# Designing a minibinder for a TrmA-family RNA methyltransferase

The target, a bacterial TrmA-family RNA methyltransferase: MIDAYCGVGTIGFAFAKKVKSLRGMDIIPEAIEDAKRNAQRMGFDNAYYEAGTAEEIIPRWYKEGYRADALIVDPPRTGLDDELLETILTYVPEKMVYVSCNVSTLARDLVKLVKVYDLHYIQSVDMFPHTARTEAVVKLVKRKSL

The starting minibinder: MTYEIPDVEAEIRPKDEDPDSPVVRFEANVVHKKSGKSVPIEMYMSRENASDPASVRRLFDEAVALFLVSAYQ

Computed backbone of the complex, before any changes:
């Protein structure tokens, strides 16, 4: 499993007991050091974390032969980096979860992703009174006819 | 409640099993009429926002718009 834009690792930790291996990355080095400490504190010995850009790290992991059945992305408001999106469309992990704080960039990225994925599930979240701030999670499954 | 948008059919059902929870859940199965494609949608709202029908409608319309991006491909 790959947890892209993982921050302090919270999303990946929910799945760490269910997967053989977990790799997380984030651009913020301090967040990665916290993710490493949190994984150690929780006893997860199957997790690997790296600080850097998604467009450098994720393609390199695939080129080194790491394969994950599941990819989780939690990008900033600008959505997925173009090079990461190209990597996803090239290697097409079996399952993908897109955690979004910006429905407009989610929709933009979905236009490309649904060429190789089927949309399996939508979760929408609205917790803030008197604001239009919403979040969404979508599950994507690789198209069978690929 | 049955909910009709052009090109889709959906029914939104509350899944509010714990009335003391600060979070309210809804579920819907949305069907694109022409293609027959469908998606399950779950909505999680604060109890305050869930008590406002307009907020429920907006959140649902947003999720349907995401589904329609997929259904037209």
């Amino acid at each position: 499993m790959i947890d892209a834009y993982c921050g302090v690792g919270t999303i990946g930790f929910a799945f760490a007991k269910k997967v053989k291996s977990l790799r997380g990355m984030d651009i913020i080095p301090e967040a990665i050091e916290d993710a490493k400490r949190n994984a150690q504190r929780m006893g997860f010995d199957n997790a690997y974390y790296e600080a850097g850009t998604a467009e450098e790290i994720i393609p390199r992991w695939y080129k080194e032969g790491y394969r994950a059945d599941a990819l989780i992305v939690d990008p900033p408001r600008t959505g997925l980096d173009d090079e990461l999106l190209e990597t996803i469309l090239t290697y097409v992990p079996e399952k993908m979860v897109y955690v979004s704080c910006n429905v407009s960039t989610l929709a933009r990225d979905l236009v490309k992703l649904v060429k190789v994925y089927d949309l399996h599930y939508i979760q929408s979240v609205d917790m803030f009174p008197h604001t239009a701030r919403t979040e969404a999670v979508v599950k994507l499954v690789k198209r069978k006819s690929l | 409640m049955t909910y009709e948008i052009p090109d889709v059919e959906a029914e939104i059902r509350p899944k509010d099993e714990d009335p003391d929870s600060p979070v309210v859940r809804f579920e819907a199965n949305v069907v694109h009429k022409k293609s027959g494609k469908s998606v399950p949608i779950e909505m999680y709202m604060s109890r305050e926002n869930a008590s406002d029908p307009a907020s429920v409608r907006r959140l649902f319309d947003e999720a349907v718009a995401l589904f329609l991006v997929s259904a037209y491909q």

All structures here are computer models, and all binding outcomes are predicted from them, not measured.

## The second strand and neighbouring helices

The starting design is the first reference. Binder Val23 touches target Met127, while binder Pro40, Ile41 and Glu42 lie along target Tyr121, Ile122 and Ser124. Can V23I+P40L+I41W+E42A out-bind it?

Prediction: no, it ties, and the reference stays. Ala42 loses a hydrogen bond to Tyr121, and Trp41 gains one to Ser124. The backbone hydrogen bonds between the strands survive, which may explain the tolerance.

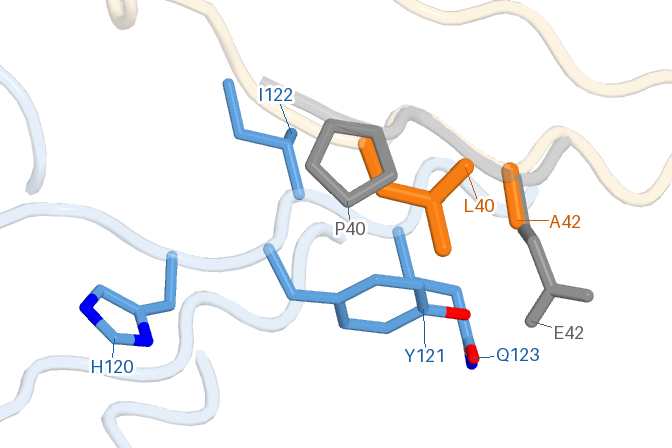
E42A and P40L beside target Tyr121 and Ile122, with old side chains gray, new ones orange and target residues blue. Dashes in these pictures mark polar contacts in a single prediction; the discussion ignores those that don't recur across predictions.

Binder Glu42 bonds to target Tyr121, Leu59 covers target Ser124 to Asp126 and Thr134, Ala63 grazes target Ile122, and Leu66 rests against the target helix. Is E42D+L59M+A63V+L66M beneficial, detrimental or neutral?

Prediction: detrimental. Asp42 keeps its bonds and Val63 meets Ile122, but Met59 loses Thr134 and Met66 loses target Val103 and Ala107. The branched leucines may fit better, though neither is tested alone here.

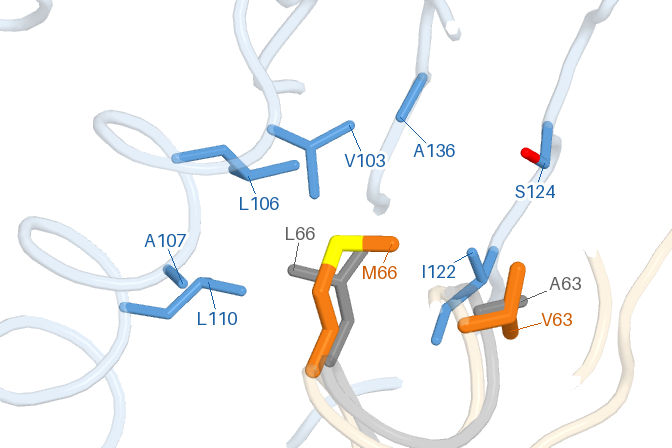
L66M and A63V near target Val103, Leu106, Leu110 and Ile122.

Binder Glu42 bonds to target Tyr121, and Asn49 to target Asp126 and the Phe128 backbone. Binder Ala63 and Phe67 only brush the target. Does E42S+N49Y+A63M+F67Y favour binding or disfavour it?

Prediction: it disfavours it. The model finds no reliable placement for this variant, so contacts cannot identify the cause.

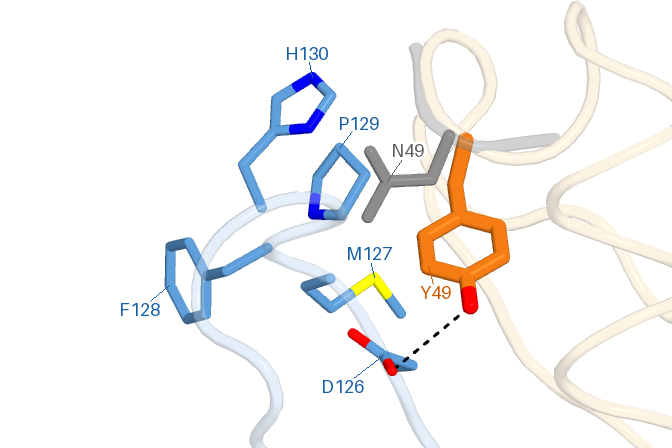
N49Y near target Asp126, Phe128 and Pro129.

## The binder's C-terminal end

Binder Tyr44 touches target Gln123, Ser70 meets target Leu119, and Gln73 meets target Val114. Binder Ala71 has no stable partner. Can Y44F+S70A+A71V+Q73N out-bind the reference?

Prediction: yes, and it becomes the reference. Phe44 and Ala70 keep their contacts without hydroxyl groups. Asn73 shifts to target Val111 and forms a backbone hydrogen bond to target Lys115, while Asn49 loses its Phe128 bond. Greasier packing or the anchored terminus could help, but the credit is shared.

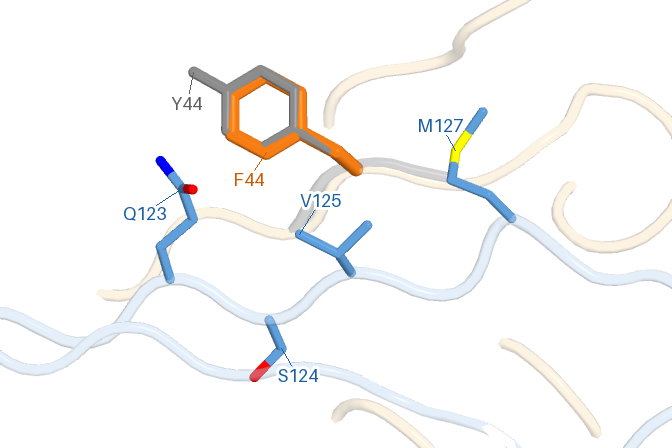
Y44F beside target Gln123, Ser124 and Val125.

Binder Asn73 now holds target Val111 and Lys115, whereas binder Pro14, Asp61 and Tyr72 make no lasting contact. Which label suits P14E+D61A+Y72E+N73Q: beneficial, detrimental or neutral?

Prediction: neutral, so it is not kept. Gln73 trades the Lys115 bond for target Val114, Asn49 regains its Phe128 bond, and the second helix loses some packing. The Lys115 bond thus seems dispensable, or its loss is offset.

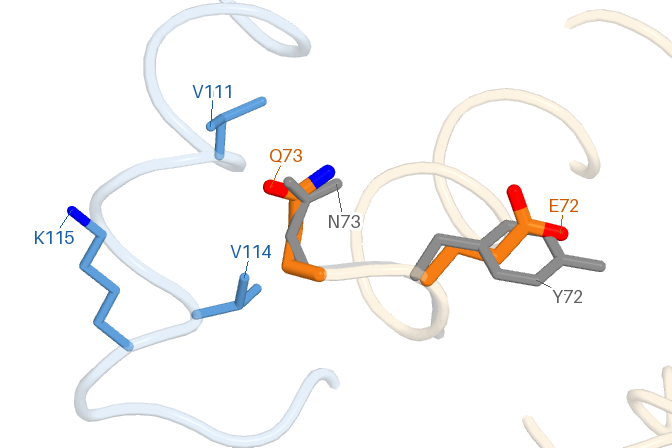
N73Q and Y72E near target Val111, Val114 and Lys115.

## The two binder helices

Binder Ala63 sits just within reach of target Ile122 and Ser124. Does A63R favour binding or disfavour it?

Prediction: it strongly disfavours it. Arg63 merely grazes its target neighbours, even the acidic Asp126, and binder Leu59 loses target Val125 and Thr134. A long, charged side chain probably crowds this space.

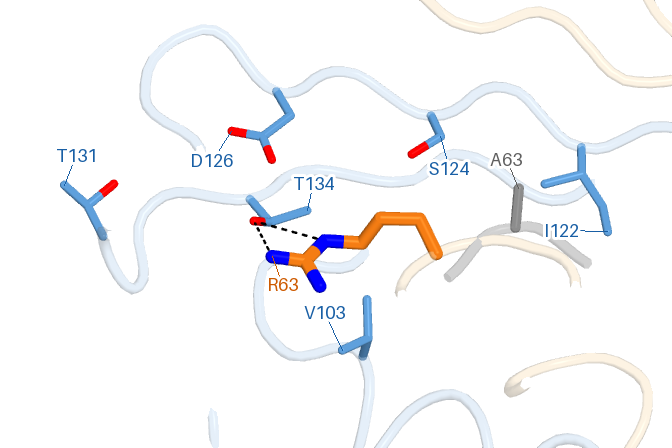
A63R near target Val103, Ser124, Asp126 and Thr134.

Binder Leu59 packs against target Ser124, Val125, Asp126 and Thr134. Can L59Y out-bind the reference?

Prediction: no, it falls short. Tyr59 retains only Asp126, and binder Ser46 loses target Met127. The flat ring seems a poor match for the space leucine fills.

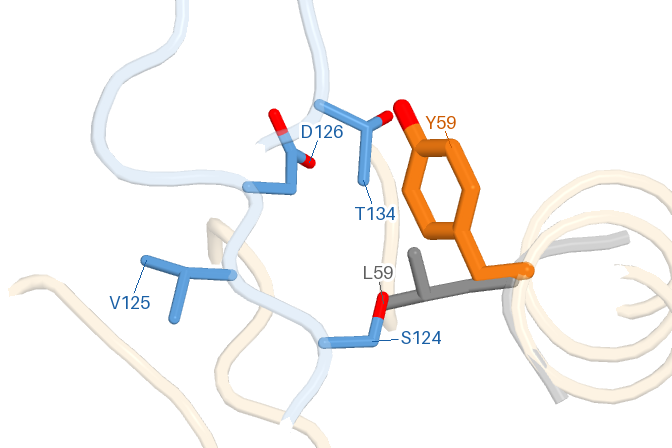
L59Y beside target Ser124, Val125, Asp126 and Thr134.

Binder Asn49 hydrogen-bonds to target Asp126. Is N49T beneficial, detrimental or neutral?

Prediction: detrimental. Thr49 bonds to the Asp126 backbone instead and touches target Pro129, while binder Met45 loses Asp126. Asparagine's amide may have a better reach and geometry for this aspartate.

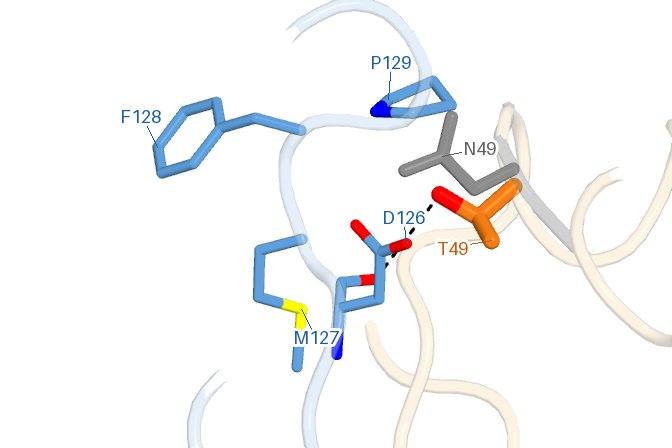
N49T beside target Asp126 and Pro129.

## The binder's N-terminal portion

Binder Val23, on the first strand, touches target Met127. Does V23I alone favour binding or disfavour it?

Prediction: neither, it seems, and valine stays. Ile23 makes the same contact, so its extra carbon apparently adds little.

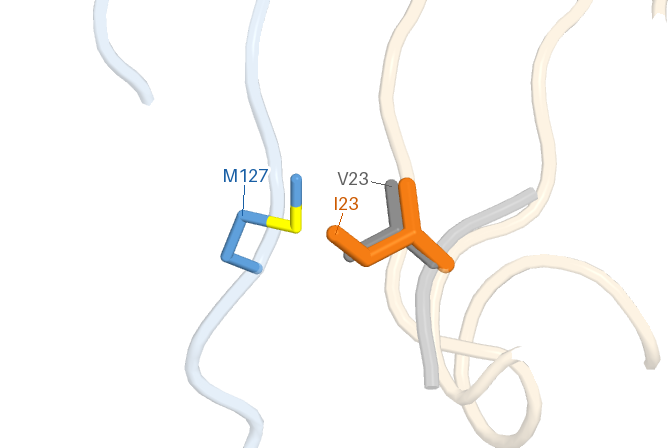
V23I beside target Met127.

Binder Ile5 lies in a loop with no consistent target contact. Can I5D out-bind the reference?

Prediction: yes, it can, and it becomes the reference. Asp5 has no steady partner either, but binder Lys37 no longer sits near the similarly positive target Arg143. Relieved repulsion is possible, though no direct contact explains the gain.

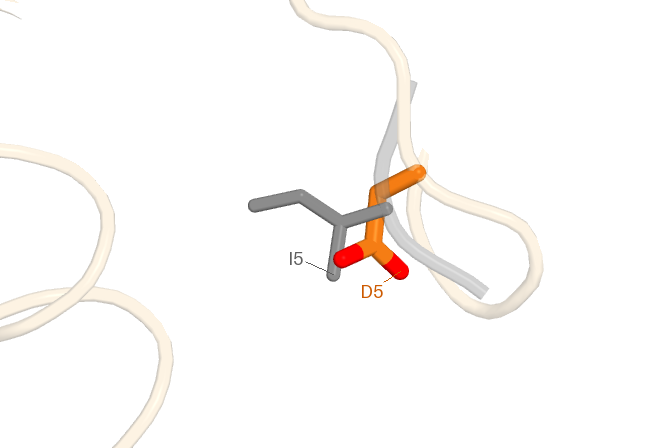
I5D, with no target residue close enough to be drawn.

## The paired strands and the helices beside them

Binder Met43, on the second strand, only grazes target Ser124. Is M43H beneficial, detrimental or neutral?

Prediction: strongly detrimental. His43 packs against Ser124 and hydrogen-bonds to it, yet binder Glu42 loses target Tyr121 and Leu59 loses target Val125. A polar group here may unsettle the surrounding packing, costing more than the bond returns.

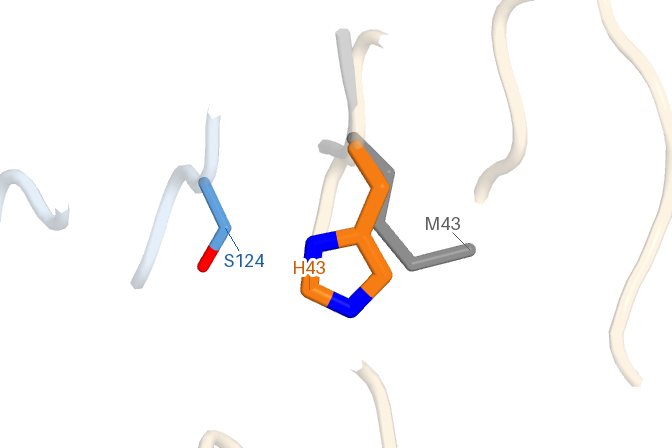
M43H beside target Ser124.

Binder Met43 is near target Ser124, Met45 and Asn49 contact target Asp126, and Glu62 touches target Val103 and bonds to target Thr134. Does M43Q+M45N+N49H+E62W favour binding or disfavour it?

Prediction: it strongly disfavours it. Asn45 and His49 both bond to Asp126, while Trp62 packs more widely but loses the Thr134 bond. That loss, or a polar residue again at 43, could be responsible. The Lys37 approach to Arg143 also returns despite Asp5.

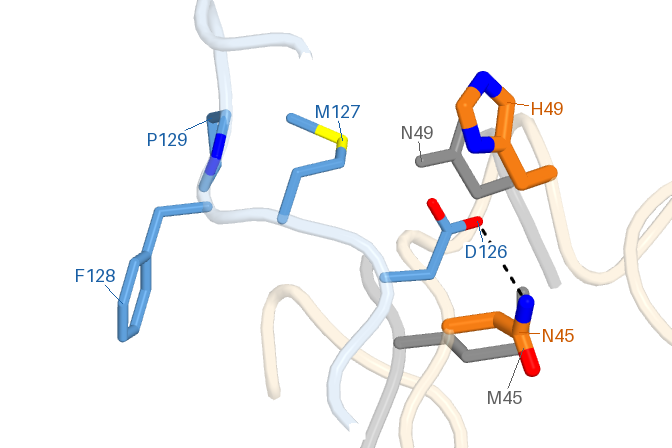
N49H and M45N near target Asp126, Met127 and Phe128.

Binder Pro40 and Glu42 lie against target Tyr121, Asn49 bonds to target Asp126, and Ala70 touches target Leu119. Can P40K+E42Q+N49S+A70Y out-bind the reference?

Prediction: no, it falls short. Lys40 and Gln42 preserve the strand contacts and Tyr70 adds a bond to target Asp118, but Ser49 loses its bond to Asp126. Serine may be too short, although the Lys37 approach to Arg143 reappears here too.

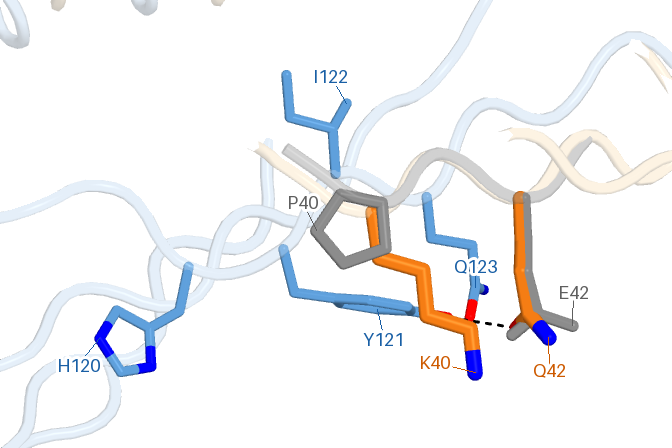
E42Q and P40K beside target Tyr121, Ile122 and Gln123.

Binder Pro40 touches target Tyr121, Glu48 bonds to target His130, Phe67 brushes target Leu119 and Ile122, and Val69 meets target Leu110 and Val111. Is P40I+E48W+F67L+V69M beneficial, detrimental or neutral?

Prediction: strongly detrimental. Ile40 and Leu67 keep similar contacts, but Trp48 loses the His130 bond, and binder Met69 and Leu66 both lose Leu110. Looser packing between the helices is one possible cause among several.

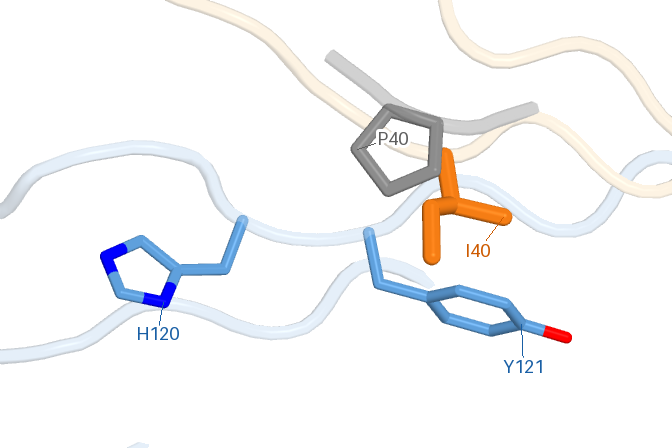
P40I beside target His120 and Tyr121.

Binder Phe67 makes only glancing contact with target Leu119 and Ile122. Does F67V alone favour binding or disfavour it?

Prediction: it strongly disfavours it. Val67 grazes the same residues, so the contacts do not explain the drop. The phenyl ring may support the binder's own fold, and valine is also less suited to a helix.

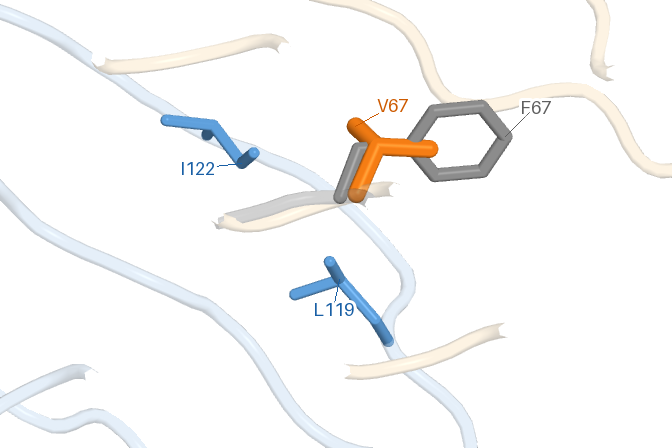
F67V near target Leu119 and Ile122.

Binder Leu59 still covers target Ser124 to Asp126 and Thr134. Can L59Y out-bind the reference now that both carry Asp5?

Prediction: no, it falls far short. Tyr59 touches Asp126 and Thr134 but misses Ser124 and Val125, and binder Glu62 and Asn73 lose their hydrogen bonds. Again the ring seems to disturb the helix's seating.

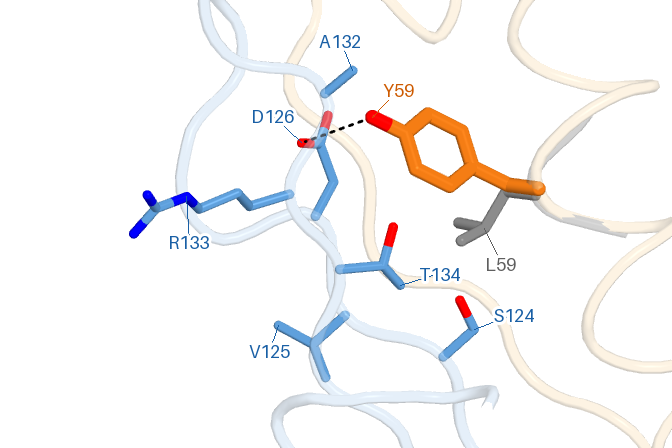
L59Y beside target Ser124, Val125, Asp126 and Thr134.

Binder Val23 touches target Met127, Pro40 and Glu42 meet target Tyr121, and Leu59 packs around target Val125. Is V23W+P40V+E42F+L59T beneficial, detrimental or neutral?

Prediction: strongly detrimental. The strands stay paired, but Val40 loses Tyr121, Phe42 cannot hydrogen-bond to it, and Trp23 and Thr59 scarcely reach their partners. Threonine may underfill leucine's place, though the replacements cannot be separated.

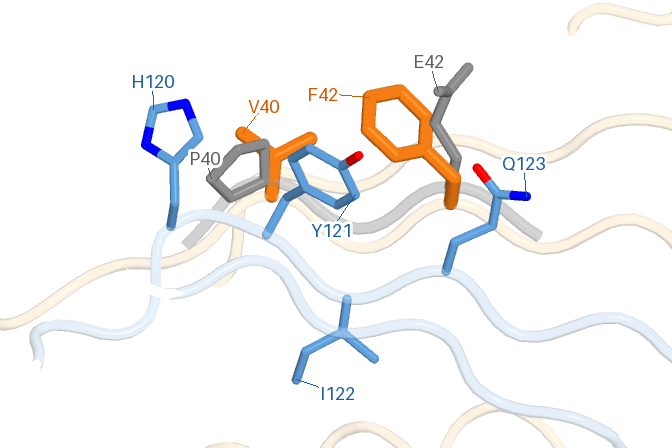
E42F and P40V beside target Tyr121, Ile122 and Gln123.

## The whole interface

The best design carries I5D+Y44F+S70A+A71V+Q73N and is predicted to bind far better than the start, with a confidently modelled interface.

Its sequence: MTYEDPDVEAEIRPKDEDPDSPVVRFEANVVHKKSGKSVPIEMFMSRENASDPASVRRLFDEAVALFLVAVYN

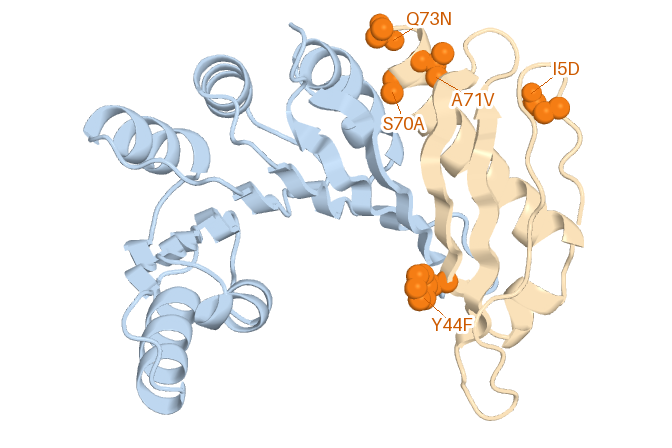
The final complex, with the target pale blue, the binder pale orange and side chains that differ from the start as orange spheres.

The predictions favour a binder strand whose positions 40, 42, 44 and 46 pair through the backbone with target Ile122, Ser124 and Asp126. Side chains at 40 to 42 have some latitude. Alongside, a helix places Leu59 over target Ser124 to Asp126, and hydrophobic Leu66 and Val69 against the target helix. The polar anchors are Asn49 to target Asp126 and, on less direct evidence, Glu48 to target His130 and Glu62 to target Thr134.

The predictions also favour keeping Met43, a small Ala63 and aromatic Phe67, however little they touch the target, together with Asp5 and, as a group, Phe44, Ala70, Val71 and Asn73. They argue against tyrosine at 59, arginine at 63, histidine at 43, threonine at 49 and valine at 67, and against gaining a hydrogen bond at the expense of neighbouring packing.